# Designing a minibinder against a hydrogenase maturation protease

The target is a hydrogenase maturation protease from Thermoplasmata, or possibly one domain of it. Its site is a largely helical patch with adjoining loops, faced by a 68-residue binder with three helices. All structures and binding outcomes here are computed, not measured.

Target sequence: MSKIIVGVGNPLLGNDGIGIIIADMLRDMFKDIYYDIKIESSMAGGIEICEMIAGFDFAIIIDAYMGENEGNVRELSIDEYEGRVSHDVNFASAYNTLKNYIKMPELRIIGIEISDVDFGEISEEVKKAIPVVLNKIEEIMREKNACRES

Starting binder: SLMEMLIDFMLENISPDEKPDPEELEEELKEIVEEQEHRGEFGDEYEMLSFLHFTVQLFLVIMRVRLR

Here is the predicted structure of the unmutated complex.
């Protein structure tokens, strides 16, 4: 089973860089444990992410979304992701269209709630999300490696 | 027509070293357009151009992935 993890964000905008920071941490953590997982970072929009994950069996997207409960971690459906990240983001439309023409992966989306995108370091609340996200990803990886019938 | 505009926009954005089959190109573009929520009804020019850009980007992704 080919797998990809994509951390999305802008590392120059404080909390908005959290997805990329987590991807960098995963790359270091997994390099001697998992050899069949690709870990990427992207500042790109929805269609470009769809192209990046195309051809894989399984994908995890890690991204921030705006809200009031900074540091909250949630697994999002594709419809929730499109609605929460931007009302003009075309990710769900692109993914759902492309899967009829090319191989698109089974998708899990981990969202980290942030309250601002200004310059600076990641807030303490968002830093507290890091271990929560890492634990959730490890849990997902155990599920996928178990090779259970559904 | 919307289809002619999509084809012209695609041809302007494709490298001259690759020539898609015109019938295959039109058929795939038609399928992509039919899967969108709106069948070419637009409130203004910006909405139409956004749809065209999105459709071309999807088609280019399909072509690039198939060539891998």
């Amino acid at each position: 089973m080919s797998k990809i993890i994509v951390g999305v964000g802008n590392p120059l905008l404080g909390n908005d860089g959290i997805g990329i920071i987590i991807a960098d941490m995963l790359r270091d953590m997994f390099k001697d444990i998992y050899y069949d997982i690709k870990i990427e970072s992207s500042m790109a929009g929805g269609i470009e992410i769809c192209e990046m994950i195309a051809g894989f069996d399984f994908a995890i997207i890690i991204d921030a979304y705006m809200g009031e409960n900074e540091g909250n971690v949630r697994e999002l459906s594709i419809d929730e992701y499109e609605g929460r990240v931007s009302h003009d983001v075309n990710f769900a439309s692109a993914y759902n269209t492309l899967k009829n023409y090319i191989k698109m992966p089974e998708l899990r989306i981990i969202g980290i709630e942030i309250s601002d995108v200004d310059f600076g370091e990641i807030s303490e609340e968002v830093k507290k999300a890091i271990p929560v996200v890492l634990n959730k990803i490890e849990e997902i990886m155990r599920e996928k490696n178990a090779c259970r019938e559904s | 027509s919307l289809m002619e505009m999509l084809i012209d926009f695609m041809l302007e954005n494709i490298s001259p070293d690759e020539k898609p089959d015109p019938e295959e190109l039109e058929e795939e573009l038609k399928e992509i357009v039919e899967e969108q929520e709106h069948r070419g009804e637009f409130g203004d020019e910006y909405e139409m151009l956004s749809f065209l850009h999105f459709t071309v980007q999807l088609f280019l992704v399909i072509m690039r992935v198939r060539l891998r």

Substitutions are always in the binder. Each variant is compared with the working design, the best so far.

## Glu35→Asp, Val61→Pro, Ile62→Leu

What follows from changing Glu35, hydrogen-bonded to target Asn100, along with Val61 and Ile62, which flank target Leu98?

A large predicted loss, with no reliable binding pose. Proline may distort helix 3 where it meets the target, though the other substitutions could contribute.

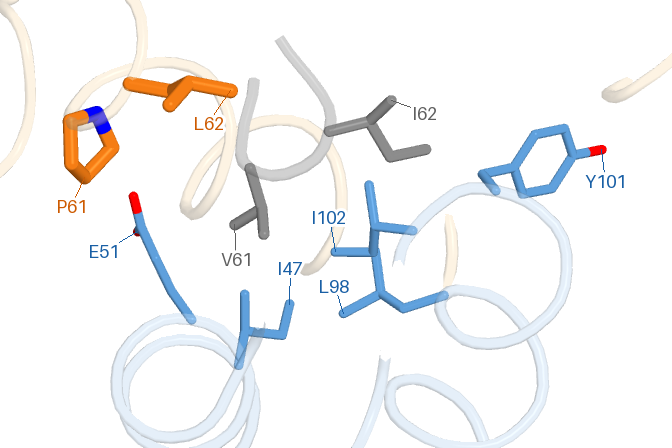
Val61→Pro and Ile62→Leu overlaid on the earlier pose near target Leu98 and Tyr101, with old side chains gray, new ones orange and target residues blue. These views use one predicted model apiece and draw its polar contacts as dashes; only those that persist from model to model count as bonds in the text.

## Glu31→Lys, Gln57→Pro, Leu58→Met, Val61→Leu

Glu31 touches target Tyr101, while the other three cover target Ile47, Glu51, Ala94, Thr97 and Leu98. How do their replacements fare?

The prediction is essentially unchanged, so the starting design stays. Met58 and Leu61 preserve the hydrophobic packing, Pro57 only grazes Ile47, and Lys31 loses contact. The pose shifts, bringing helix 1 against target Asn100 and Tyr101, which may compensate.

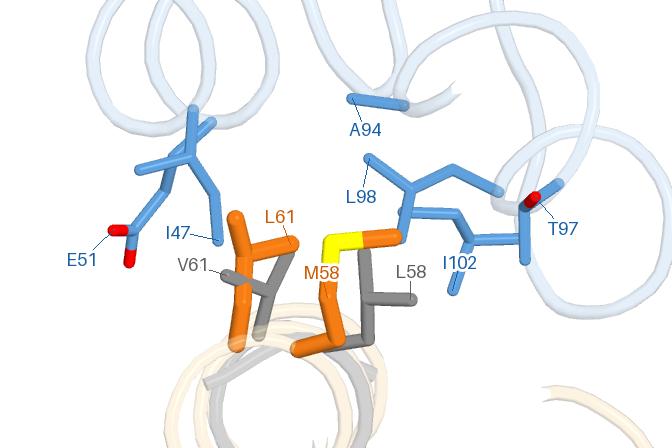
Leu58→Met and Val61→Leu near target Ile47, Glu51 and Leu98.

## Glu4→Met, Arg39→Asn, Leu49→Tyr

None of these positions touches the target steadily. Does changing them matter?

It brings a predicted gain, and this becomes the working design. The new residues make no steady contact either, and Glu31 leaves target Tyr101, so the contacts do not explain the improvement.

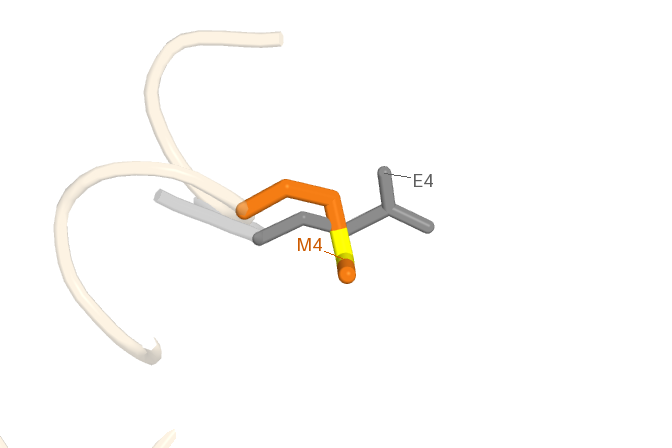
Glu4→Met, with no target residue close enough to draw.

## Met5→Glu, Leu6→Ile, Lys19→Leu

What happens when these three residues in helices 1 and 2, also without steady target contacts, are replaced?

The predicted gain is large, and all three are carried forward. They remain off the interface, but binder Met4 now packs against target Asn100 and Tyr101, with a backbone hydrogen bond to the latter. Glu35 and Gln57 lose their contacts. The substitutions may act indirectly by settling helix 1 against the target.

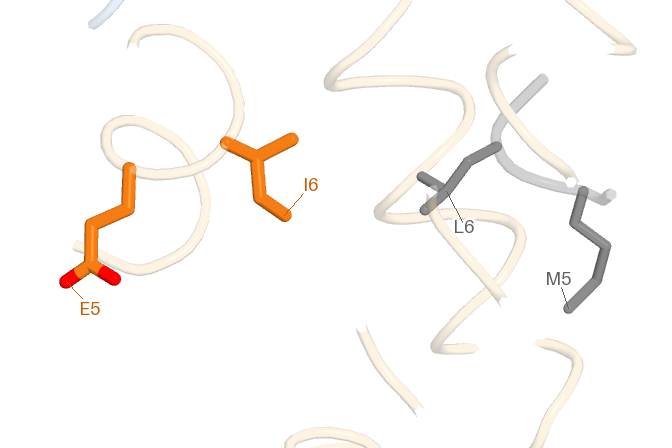
Met5→Glu and Leu6→Ile, with the old binder overlaid on the new pose and no target residue close enough to draw.

## Pro22→Ile, Lys30→Arg, Gln36→His

How does the design respond to replacing three helix 2 residues that lack steady target contacts?

With a predicted loss, so the variant is dropped. The replacements also stay off the interface, leaving no contact to explain the result.

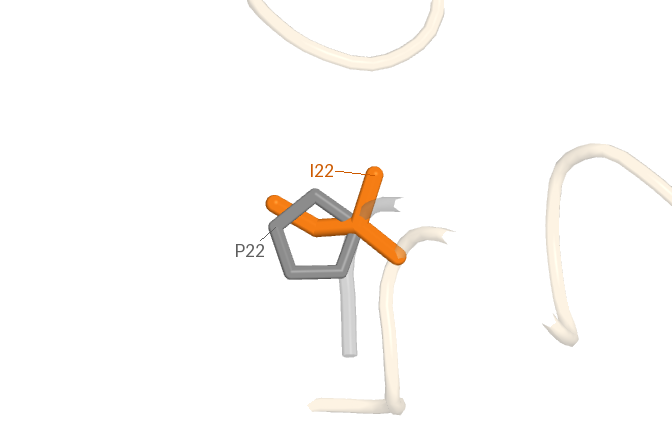
Pro22→Ile, with no target residue close enough to draw.

## Met4→Phe, Phe54→Met, Val61→Tyr, Val65→Ala

On the target, Met4 touches Asn100 and Tyr101; Phe54 touches Ile47, Asn90, Ser93 and Ala94; Val61 touches Glu51 and Leu98; and Val65 touches Ala54 and Ile102. What if all four change?

A large predicted loss follows, and no dependable pose emerges. Tyrosine may crowd position 61 while methionine and alanine leave gaps, but these effects cannot be separated.

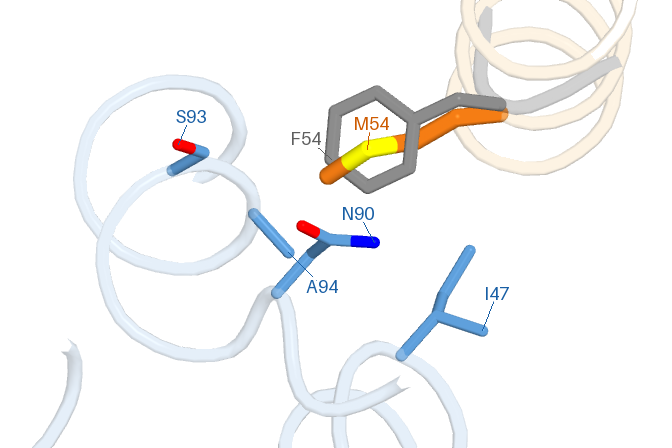
Phe54→Met near target Ile47, Asn90, Ser93 and Ala94.

## Met4→Val, Phe54→Val, Leu58→Gln, Val65→Ile

Three of those packing positions change again, joined by Leu58, which covers target Ile47, Ala94, Thr97 and Leu98. What results?

The variant shows a predicted loss. Val54 loses steady contact, Gln58 keeps only Thr97, and Val4 just brushes target Tyr101. Ile65 retains its partners, but binder Arg68 loses its hydrogen bonds. Smaller or more polar side chains probably cover this hydrophobic surface poorly.

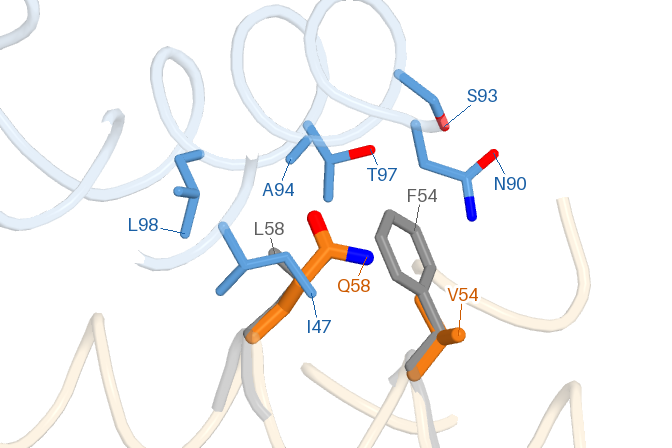
Leu58→Gln and Phe54→Val near target Ile47, Ala94, Thr97 and Leu98.

## Met3→Val, Ile7→Phe, Ile62→Val, Arg64→Lys

Met3 grazes target Thr97, both isoleucines touch target Tyr101, Ile62 also meets target Leu98, and Arg64 forms a salt bridge with target Glu51. How does this set perform?

It gives a large predicted loss. Lys64 keeps the salt bridge and Phe7 adds Thr97, but Val62 trades Leu98 for target Ile102, and binder Asp8 stops packing on Tyr101. The fit around that ring may be sensitive to side-chain shape.

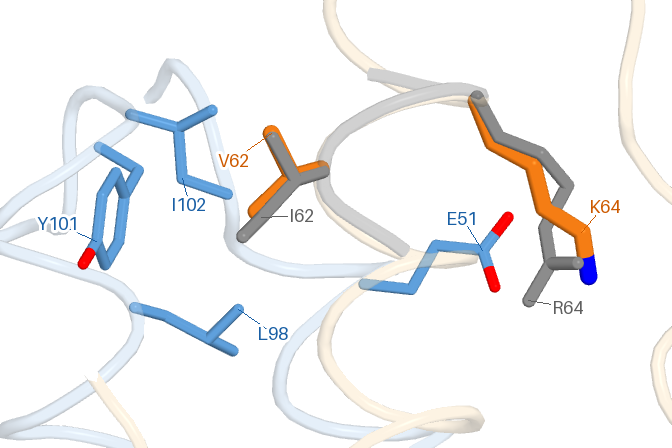
Ile62→Val and Arg64→Lys near target Glu51, Leu98, Tyr101 and Ile102.

## Phe54→Tyr, Val65→Thr, Arg66→His

Phe54 and Val65 pack at opposite ends of the site, and Arg66 hydrogen-bonds to the backbone of target Tyr101. What do these replacements bring?

A predicted loss. Tyr54 gains hydrogen bonds to the backbone of target Asn90 and Ala94 but stops packing on Asn90 and Ser93. Thr65 loses target Ala54, and His66 loses the hydrogen bond. The new polar contacts apparently do not repay what is given up.

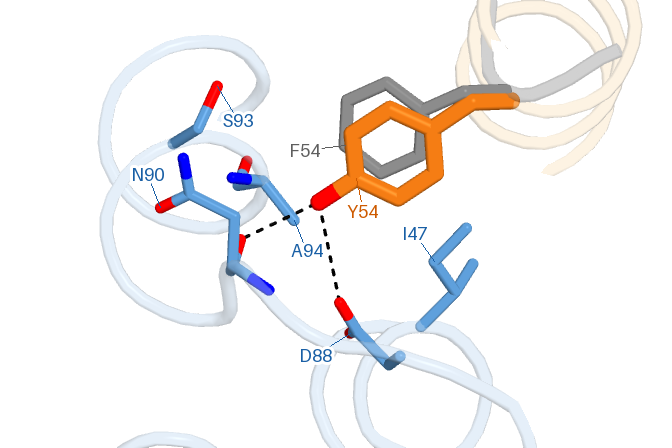
Phe54→Tyr near target Ile47, Asn90, Ser93 and Ala94.

## Ile7→Leu, Arg64→Glu, Arg68→Leu

Ile7 rests on target Tyr101, Arg64 pairs with target Glu51, and Arg68 hydrogen-bonds to the backbone of target Glu51 and Ala54. What is the effect of replacing them?

The result is a large predicted loss. Leu7 still touches Tyr101, but Glu64 puts a negative charge beside Glu51, and Leu68 makes no steady contact. Repulsion and lost hydrogen bonds are plausible causes.

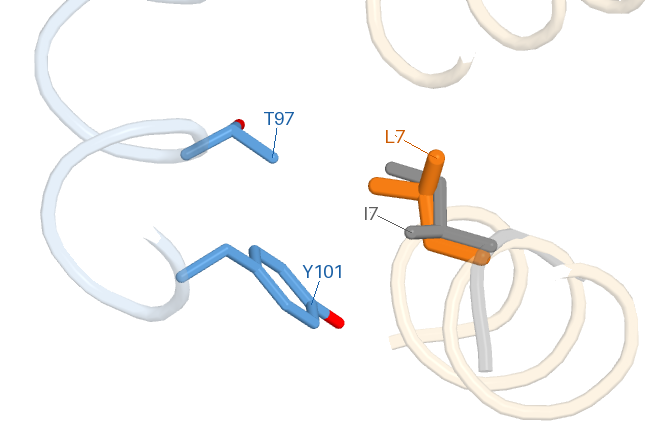
Ile7→Leu near target Thr97 and Tyr101.

## Ile7→Met, Leu58→Trp, Ile62→Trp

These three pack around target Leu98 and Tyr101. How do methionine and two tryptophans behave there?

They produce a large predicted loss, with no trustworthy pose. Two bulky rings on neighboring helical turns probably overfill the interface, although Met7 may share the blame.

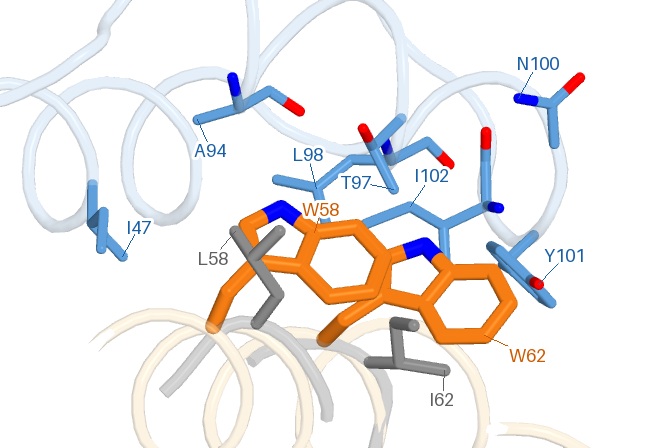
Leu58→Trp and Ile62→Trp overlaid on the earlier pose near target Ala94, Thr97, Leu98 and Tyr101.

## Met4→Glu, Ile6→Leu, Tyr49→Leu

Of these three, only Met4 contacts the target, at Asn100 and Tyr101. What happens when all revert to their starting residues?

The prediction holds level, and the working design stays. Glu4 keeps the backbone hydrogen bond to Tyr101 and hydrogen-bonds to Asn100, perhaps offsetting the lost packing. The earlier gains evidently do not require these three residues to be kept.

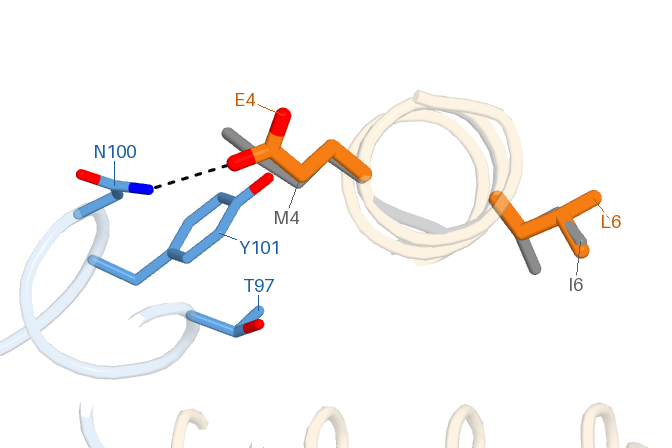
Met4→Glu and Ile6→Leu near target Thr97, Asn100 and Tyr101.

## Met3→Ala, Asp21→Tyr, Pro22→Ile, Glu47→Gln

Met3 lightly touches target Thr97, and the other three binder residues have no steady contact. Where does this combination lead?

To a predicted gain, making it the working design. No new residue touches the target steadily, but binder Gln57 again packs on target Ile47, suggesting an indirect adjustment. Pro22→Ile also appeared in a losing variant, so its own effect is unclear.

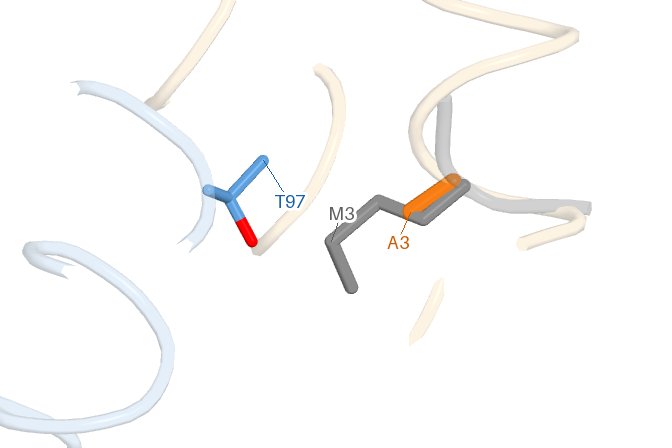
Met3→Ala near target Thr97.

## Ile7→Asn, Phe54→Arg, Arg68→Leu

What comes of replacing Ile7 on target Tyr101, Phe54 on target Ile47 and its neighbors, and Arg68 at the target backbone?

A large predicted loss. Asn7 scarcely reaches Tyr101, Arg54 moves to target Asp88 and Val89, and Leu68 has no steady partner. Weakening three separate parts of the interface likely accounts for it.

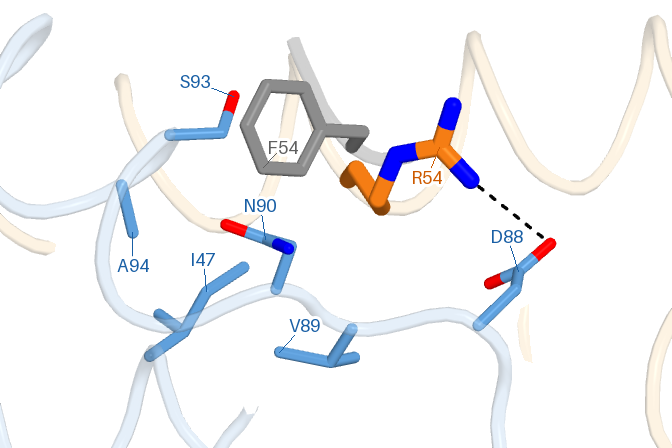
Phe54→Arg near target Ile47, Asp88, Val89 and Ala94.

## Met4→Tyr, Asp8→Tyr, Leu11→Trp, Gln57→Ile

Met4, Asp8 and Leu11 all pack on target Tyr101, Asp8 also hydrogen-bonds to it, and Gln57 touches target Ile47. How do three aromatics and an isoleucine compare?

They bring a large predicted loss. Tyr4 and Ile57 keep the old contacts, but Tyr8 makes only a backbone hydrogen bond and Trp11 loses contact. The larger rings may be unable to nest around Tyr101 together.

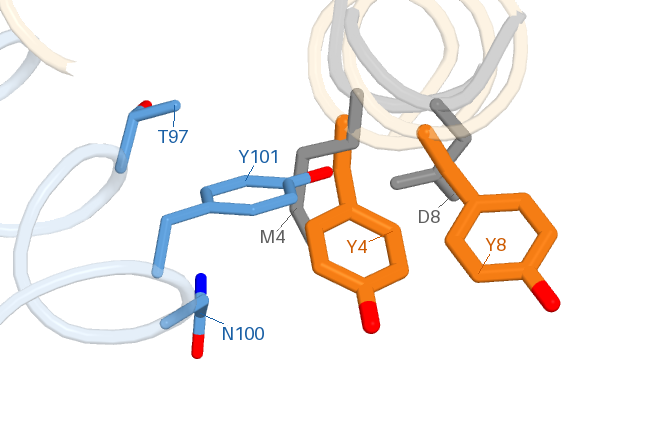
Met4→Tyr and Asp8→Tyr near target Thr97, Asn100 and Tyr101.

## Leu11→Met, Ile32→Glu, Leu58→Val

Leu11 touches target Tyr101, Ile32 now has no steady contact, and Leu58 spans target Ile47, Ala94, Thr97 and Leu98. What do their replacements do?

They leave the prediction about even, and the working design stays. Met11 keeps Tyr101, and Val58 loses only Ile47. Both remain nonpolar and modest in size, which probably preserves enough packing.

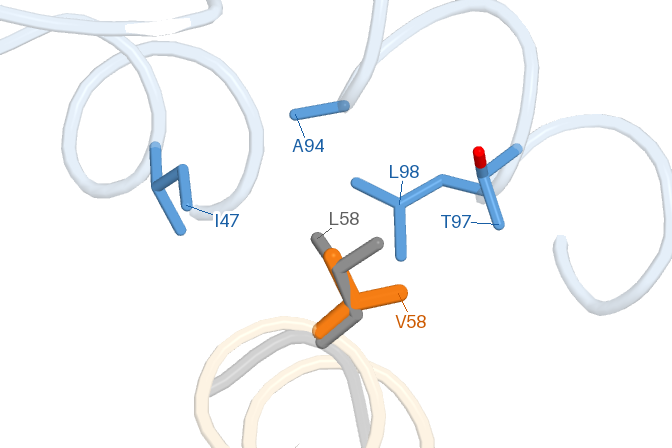
Leu58→Val near target Ile47, Ala94, Thr97 and Leu98.

## The final design

The best design carries Met3→Ala, Glu4→Met, Met5→Glu, Leu6→Ile, Lys19→Leu, Asp21→Tyr, Pro22→Ile, Arg39→Asn, Glu47→Gln and Leu49→Tyr. It shows a large predicted gain over the start, with a confidently modelled interface.

Final binder: SLAMEIIDFMLENISPDELPYIEELEEELKEIVEEQEHNGEFGDEYQMYSFLHFTVQLFLVIMRVRLR

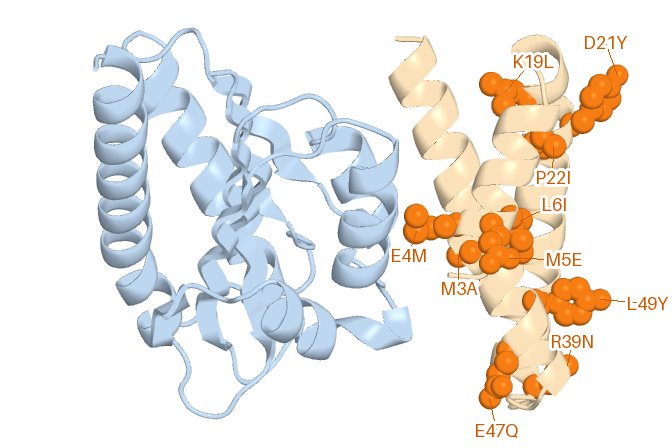
The final complex, with the target pale blue, the binder pale orange and side chains that differ from the start as orange spheres.

## What this target wants from a binder

Every variant combines substitutions, so preferences at single positions are inferences. The predicted gains come from changes outside the main contacts that leave the contact face of helix 3 intact.

On that face, the predictions favor Phe54 against target Ile47, Asn90, Ser93 and Ala94, and moderately sized nonpolar residues at 58, 61, 62 and 65 over target Leu98 and its surroundings. Methionine or valine at 58 and leucine at 61 appear tolerated, whereas every variant replacing Phe54, Ile62 or Val65 loses ground. Arginines suit the edge: Arg64 pairs with target Glu51, while Arg66 and Arg68 hydrogen-bond to the target backbone.

On helix 1, they favor Ile7, Asp8 and leucine or methionine at 11 around target Tyr101, with methionine or glutamate at 4 reaching target Asn100.

They disfavor added aromatic bulk around target Leu98 and Tyr101, proline at 61, small or charged residues at 54, glutamine at 58, leucine at 68, and a negative charge facing target Glu51.